User: An aspartate on one of the target's helices meets a run of consecutive CDR2 residues in this nanobody. The target is a YjjG family noncanonical pyrimidine nucleotidase from Chitinophagaceae, possibly just one domain.

Target sequence: MHDRYRYLFFDLDHTLWDFEKNSVQTLMVMYDQLGLKQLGIEDFDDFNAVYHQINDKLWDRFRKGLLSREELRWKRMFQTLIHYRIYDQQRARDMSELYLEILPTQNHLFPHTKEVLEYCSYKKYELHLITNGFELTQLQKLKN

Starting nanobody: EVQLVESGGGLVQAGGSLRLSCVASGITISDVLLAWYRQPPGNERDWVATIYKSNLTYADSVKGRFTVSRDNAKNTLYLQMNSLEPEDTATYYCWDYKGSIWGQGTLVTVSS

Computed backbone of the complex, before any changes:
Amino acid sequence: MHDRYRYLFFDLDHTLWDFEKNSVQTLMVMYDQLGLKQLGIEDFDDFNAVYHQINDKLWDRFRKGLLSREELRWKRMFQTLIHYRIYDQQRARDMSELYLEILPTQNHLFPHTKEVLEYCSYKKYELHLITNGFELTQLQKLKN
Amino acid sequence: EVQLVESGGGLVQAGGSLRLSCVASGITISDVLLAWYRQPPGNERDWVATIYKSNLTYADSVKGRFTVSRDNAKNTLYLQMNSLEPEDTATYYCWDYKGSIWGQGTLVTVSS
Repeated sequence: MHDRYRYLFFDLDHTLWDFEKNSVQTLMVMYDQLGLKQLGIEDFDDFNAVYHQINDKLWDRFRKGLLSREELRWKRMFQTLIHYRIYDQQRARDMSELYLEILPTQNHLFPHTKEVLEYCSYKKYELHLITNGFELTQLQKLKN
Repeated sequence: EVQLVESGGGLVQAGGSLRLSCVASGITISDVLLAWYRQPPGNERDWVATIYKSNLTYADSVKGRFTVSRDNAKNTLYLQMNSLEPEDTATYYCWDYKGSIWGQGTLVTVSS
């Protein structure tokens, strides 16, 4: 059994890398650095809740084939801004790009992630990642 | 190496205008988040403005008086400061978020 099955598969976003913490941290950085309060988004916790509600809905549509990957990338930010009566598509597209640049630089790991990876490397398992996130973003997470 | 070099500071009378420059090297300013901050004497740094692609935002204290722009050919970020007030007296810095890099700063003194 062991010699025939030396491959392990991990869900990157929900087993190794703490996506929820890193997403919230990413949005906090964006909120602060882009001065979103000055655009009329008065409260970060409200912004964070609205974004994630919209993101969850749009990911569900994406999984069902009702929304393209390209549309998901920017429309979640656009619909969030519309909630605050900010009708600026280019701003939303640029914010989505910034989100995807910052997200993989966040380093919150689930407990024991390094220990698990070190053990698997010591045992010479071949590790494989399972992800339903954007490919470029996932590659940046691994490099960090 | 990312480097940011601010210039254009000086002494100006209240109501006057001044244009600050931030010359960047090691990054392409059109692709990165840059910001202007200022540090009044004896105080902490305060955010002034942020530019990221089409996103421009300003602190309430400078909105309508200050304008951020850039010249991509010169890889230079500008801060045009109009209707200057003594409260605008500070050392002005540009900031590169990704590299966590500050420039050396340029002093602006507004006399009454």

How should I read the answers about this pair?

Model: Every structure and binding outcome here is a model's prediction, not a measurement. Numbering runs sequentially along each chain, with no antibody scheme. That aspartate is Asp94, in a mostly helical site mixing leucines with polar and charged residues.

User: The binder's Tyr52, in CDR2, rests against target Asp94 and Leu98 and hydrogen bonds to Glu101. Does Y52K make the binder stickier?

Model: No, it is predicted to be far less sticky, with no reliable placement on the target. Lysine might suit the nearby acids, but probably cannot replace the ring's broad contact.

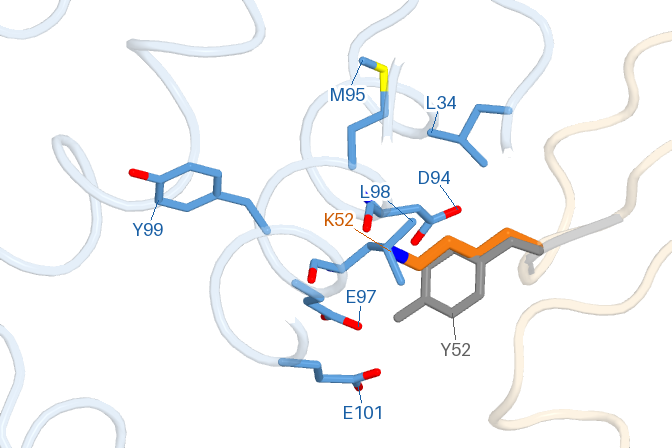
Y52K is overlaid on the earlier pose near Asp94, Leu98 and Glu101, with the old side chain gray, the new one orange and target residues blue. Throughout, dashed lines are the polar contacts of just the one model drawn; some don't hold up in repeat predictions, and the text doesn't count them.

User: In CDR3, the binder's Tyr97 lies against target Val29, Gln33 and Ile102. Good or bad for binding: Y97K?

Model: Bad, by prediction. The complex becomes uncertain, perhaps because lysine's slim chain covers that patch less well than a ring.

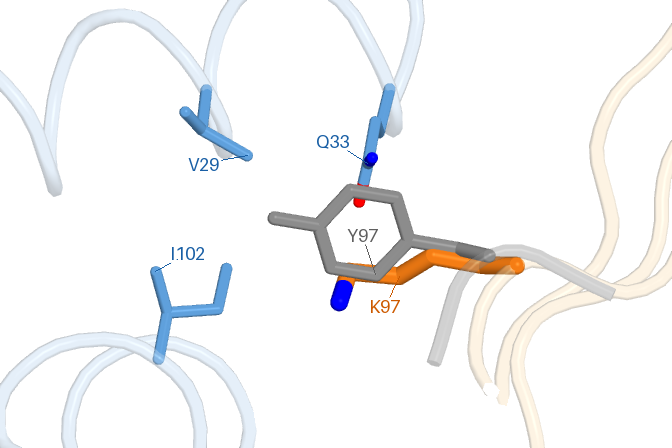
Y97K is shown with target Val29, Gln33 and Ile102.

User: What's the verdict on Y52H, which puts a different ring at the binder's contact with Asp94, Leu98 and Glu101?

Model: Unfavorable: predicted binding is much weaker, and no dependable pose emerges. Histidine is smaller and more polar than tyrosine, so it may cover target Leu98 poorly.

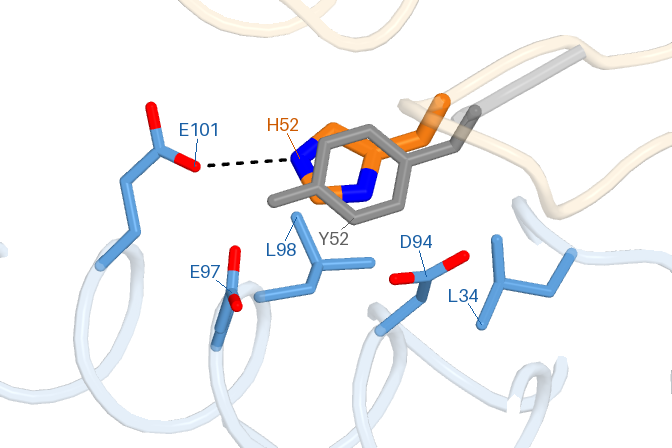
Y52H is shown near target Asp94, Leu98 and Glu101.

User: True or false: Y97E, replacing the binder's ring beside Val29, Gln33 and Ile102, would boost affinity.

Model: False; predicted affinity falls sharply, and the binder's position is unresolved. Glutamate likely gives up packing while bringing negative charge near target Glu101.

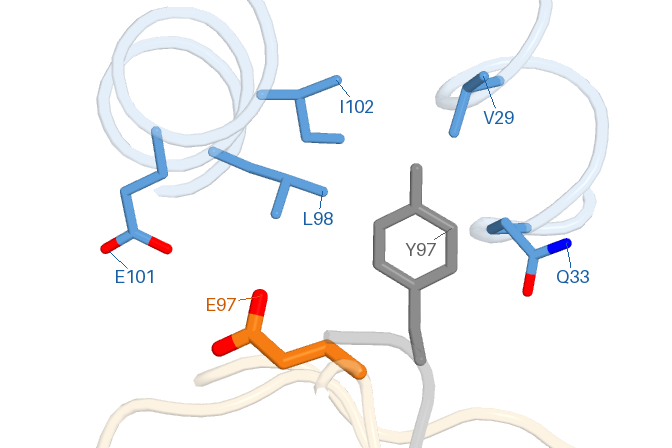
Y97E is laid onto the earlier pose near target Val29, Gln33, Glu101 and Ile102.

User: The binder's Asn55, in CDR2, touches and hydrogen bonds to target Arg91. Can I order N55G without worrying about losing binding?

Model: Yes, binding is predicted to improve, so N55G is carried forward. Gly55 only grazes Arg91 and Asp94, and the hydrogen bonds from Tyr52 to Glu101 and from Ser54's backbone to Asp94 disappear. These contacts don't explain the gain, though polar asparagine may have been a poor fit near the target's Leu34 and Met95.

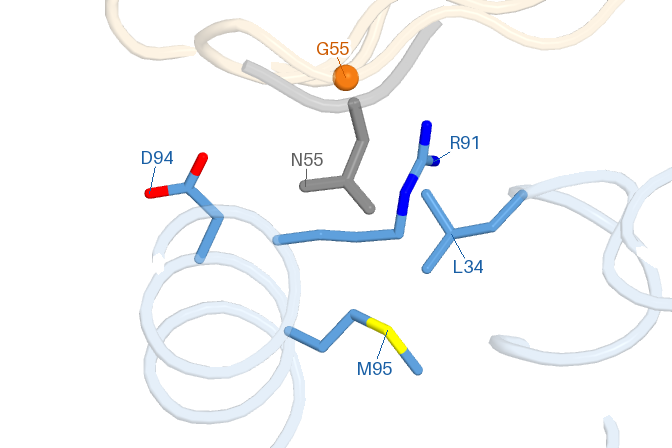
N55G is shown with target Leu34, Arg91, Asp94 and Met95.

User: The binder's Ser54 now just brushes target Gln90 and Asp94. Does S54G make it stickier?

Model: No, it is modelled as far less sticky than the best design so far, with no settled pose. Such light contacts hardly account for that, but consecutive glycines may leave CDR2 too flexible.

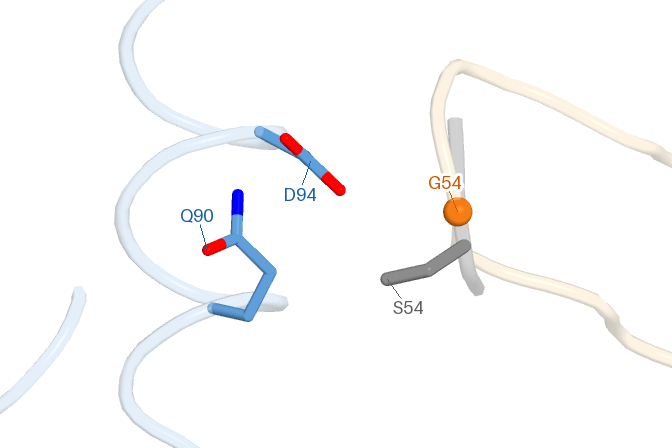
S54G is shown beside target Gln90 and Asp94.

User: The binder's Thr50 hydrogen bonds to target Gln33's backbone and touches Leu34, while its Lys53 leans on Asp94 and forms a salt bridge with Glu97. Good or bad: T50K/K53Y?

Model: Very bad, in the prediction, and the docking becomes unreliable. Lysine may crowd the threonine's spot, and tyrosine cannot keep the salt bridge, but neither substitution can be blamed individually.

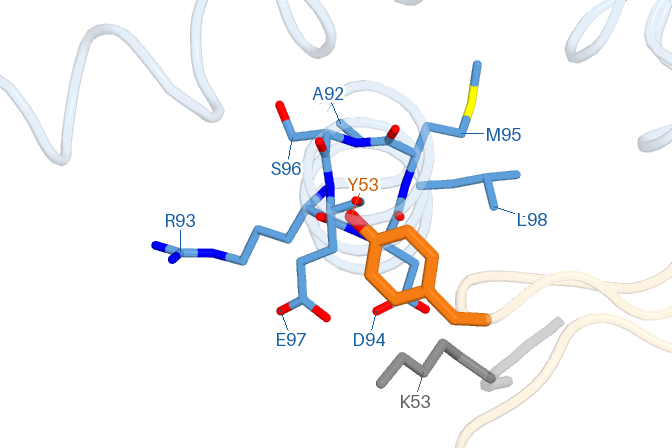
K53Y is overlaid on the earlier pose near target Asp94, Glu97 and Leu98.

User: The binder's Thr57 hydrogen bonds to target Leu34's backbone and nestles against Leu34 and Leu39. What's the verdict on T57L?

Model: Unfavorable: computed binding is much weaker, without a trustworthy pose. Leucine is greasy like these neighbors, but it lacks the hydroxyl for that bond and may be too bulky.

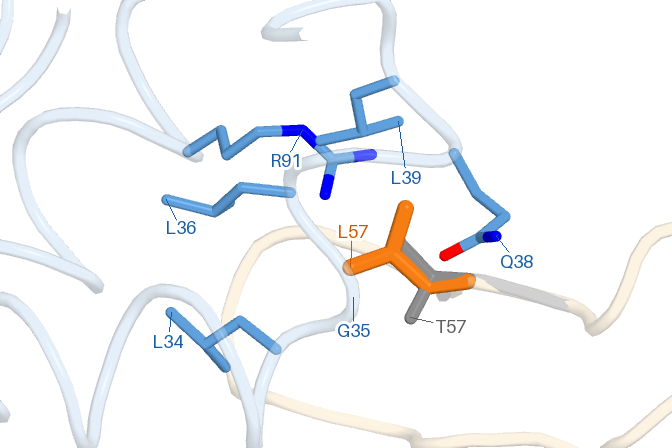
T57L is laid onto the earlier pose near target Leu34, Gly35 and Leu39.

User: With Gly55 present, the binder's Tyr52 touches target Leu34, Asp94 and Leu98. True or false: Y52K would boost affinity in this setting.

Model: False; predicted affinity again plunges and the placement is uncertain. Tyr52 has no bond to Glu101 to lose here, which suggests that its packing is what matters.

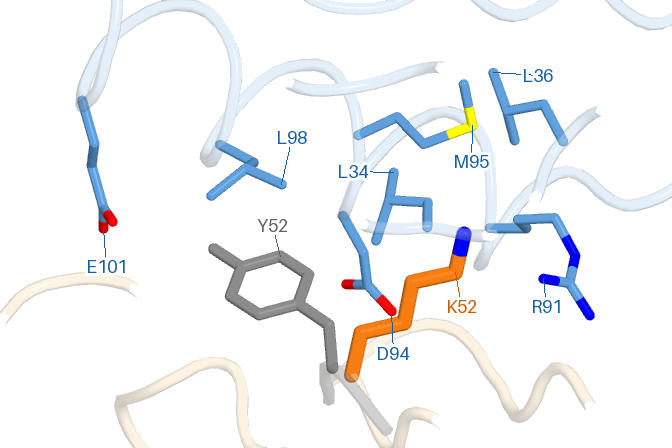
Y52K is overlaid on the earlier pose near target Leu34, Asp94 and Leu98.

User: The binder's Leu56 makes only glancing contact with target Arg91. Can I order L56R without losing binding?

Model: No, binding is expected to drop. Arg56 also just skims Arg91, so the contacts reveal little, although repulsion between the positive charges is plausible.

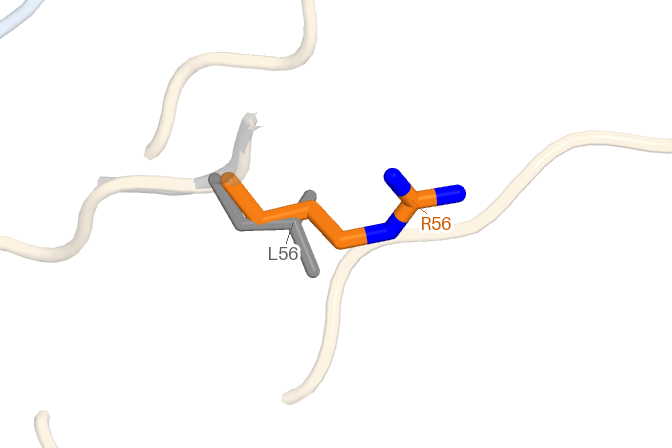
L56R is shown with no target residue close enough to draw.

User: The binder's Ser30, in CDR1, has no lasting target contact, while Tyr52 sits against Leu34, Asp94 and Leu98. Does S30D/Y52I make it stickier?

Model: No, it is predicted to be far less sticky, and no clear pose forms. Losing the tyrosine is the likelier cause given the earlier rounds, but S30D could contribute.

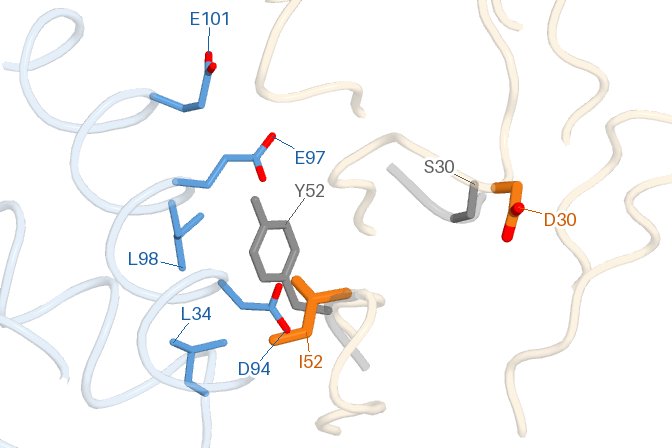
S30D/Y52I is shown with target Leu34, Asp94, Glu97, Leu98 and Glu101.

User: Good or bad for binding: Y97R, at the binder's contact with Val29, Gln33 and Ile102?

Model: Good, according to the prediction, and Y97R joins N55G in the best design so far. Arg97 keeps contact with Gln33 and Ile102 and adds a salt bridge to target Glu101. The binder's Lys63 also gains a hydrogen bond to target Gln38's backbone. Lysine fared worse here, albeit before N55G, so charge alone seems insufficient. Arginine's flat guanidinium group may pack somewhat like a ring while reaching the acid.

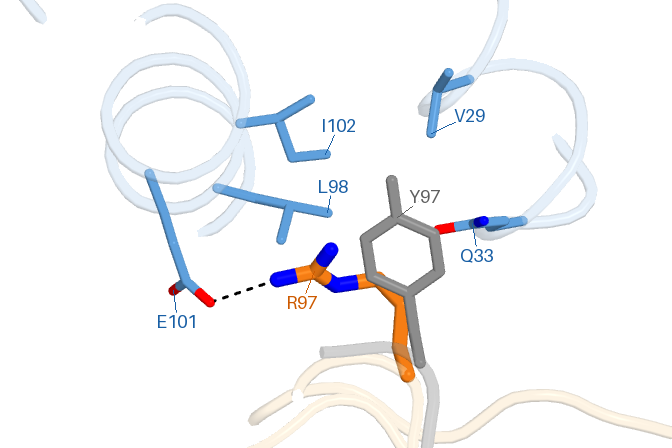
Y97R is shown with target Val29, Gln33, Glu101 and Ile102.

User: In CDR1, the binder's Leu33 presses against target Gln33 and Leu34. What's the verdict on L33H?

Model: Unfavorable: modelled binding is much weaker, with the arrangement left in doubt. A rigid, polar ring probably fits this nonpolar contact poorly.

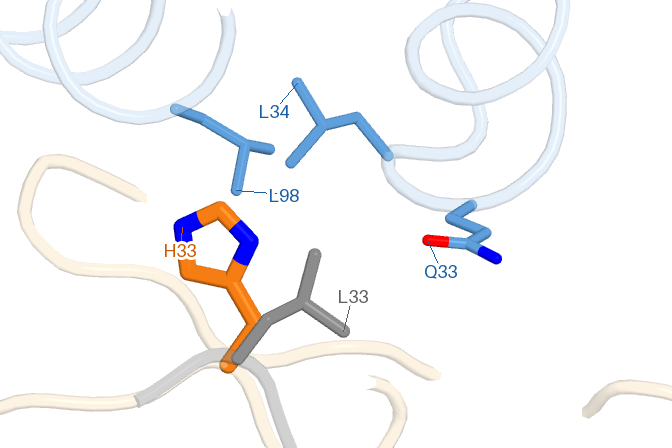
L33H is laid onto the earlier pose near target Gln33, Leu34 and Leu98.

User: The binder's Gly55 scarcely reaches target Arg91, and its Lys98, in CDR3, scarcely reaches Glu101. True or false: G55F/K98R would boost affinity.

Model: True, predicted affinity rises greatly, and both substitutions are kept. Phe55 settles among target Leu34, Leu36, Leu39, Met95, Arg91 and Asp94, while Arg98 forms a salt bridge with Glu101. The binder's Ser54 now touches Arg91 and makes backbone hydrogen bonds to it and Asp94, though Thr50 loses touch with Leu34 and Arg97 with Ile102. Filling a largely hydrophobic pocket plausibly drives the gain, but this round cannot divide the credit.

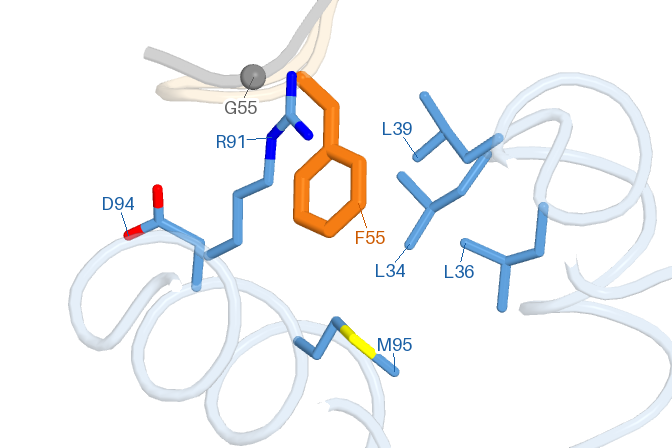
G55F is shown among target Leu34, Leu36, Leu39, Arg91, Asp94 and Met95.

User: Besides those contacts with Arg91 and Asp94, the binder's Ser54 has a side-chain hydrogen bond to Asp94. Can I order S54T without losing binding?

Model: Yes, predicted binding holds about steady, so the best design so far keeps serine. Thr54 preserves the hydrogen bonds and leans on target Gln90 instead of Arg91. The shared hydroxyl probably makes the swap tolerable.

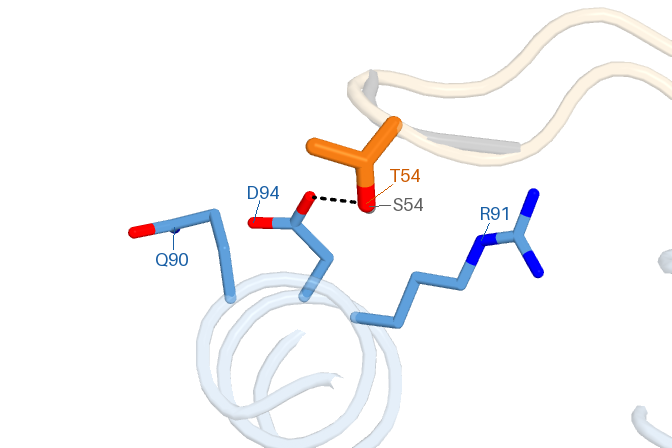
S54T is shown with target Gln90, Arg91 and Asp94.

User: The binder's Phe55 occupies the pocket of leucines and Met95, and its Arg98 pairs with Glu101. Does F55Y/R98K make it stickier?

Model: No, it is computed to be far less sticky. Tyr55 loses the leucines and Met95, staying against Arg91 and Asp94 and hydrogen bonding to Asp94 and the backbones of Gln90 and Arg91. The binder's Tyr52 and Lys53 gain polar contacts with Asp94, but Ser54 loses its backbone bonds and its contact with Arg91. Since Lys98 retains the salt bridge, the likelier cause is tyrosine's hydroxyl steering the ring out of the pocket, though neither substitution is isolated.

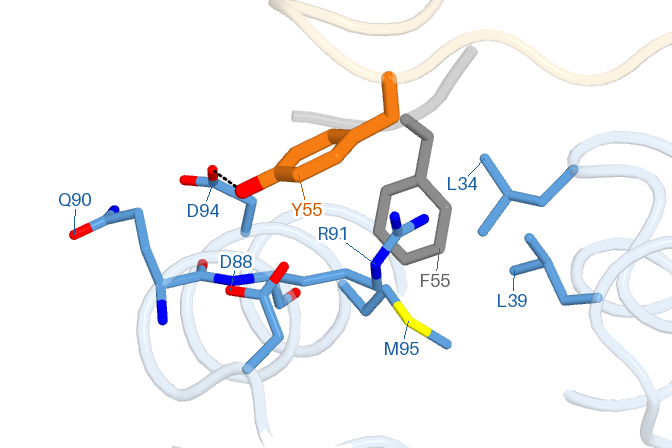
F55Y is shown near target Leu34, Leu39, Gln90, Arg91, Asp94 and Met95.

User: Which design comes out best overall?

Model: The one carrying N55F/Y97R/K98R relative to the start. It is predicted to bind far better, with a confidently modelled interface.

Final sequence: EVQLVESGGGLVQAGGSLRLSCVASGITISDVLLAWYRQPPGNERDWVATIYKSFLTYADSVKGRFTVSRDNAKNTLYLQMNSLEPEDTATYYCWDRRGSIWGQGTLVTVSS

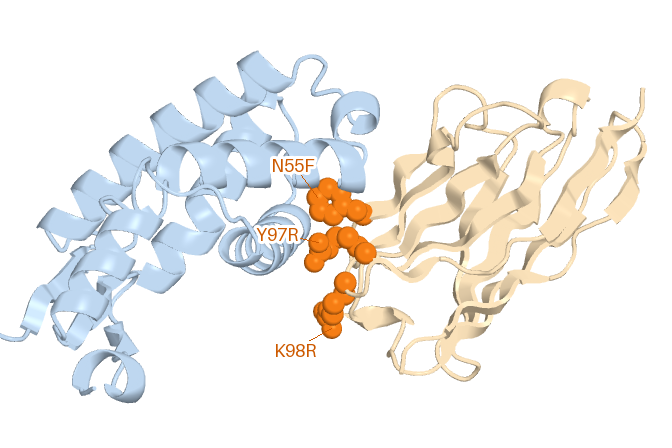
The whole final complex is shown with the target pale blue, the binder pale orange and the side chains that differ from the start as orange spheres.

User: What does this target want from a binder?

Model: The predictions favor a nonpolar ring at binder position 55, against target Leu34, Leu36, Leu39 and Met95, with Tyr52 covering Leu98 alongside. They favor positive partners for the target's acids: Lys53 for Glu97, and arginines at 97 and 98 for Glu101, with firmer evidence at 97.

Small hydroxyl side chains suit binder positions 50 and 57, which bond to the backbone of target Gln33 and Leu34, and position 54, where serine or threonine meets Asp94. The binder's Leu33 and framework Trp47 add packing around target Gln33, Gly35 and Gln38.

The predictions argue against replacing the binder's Tyr52, and against histidine at 33, glycine at 54, arginine at 56, leucine at 57, lysine or glutamate at 97, and probably tyrosine at 55. Extra hydrogen bonds appear to be a poor trade for hydrophobic packing at this site.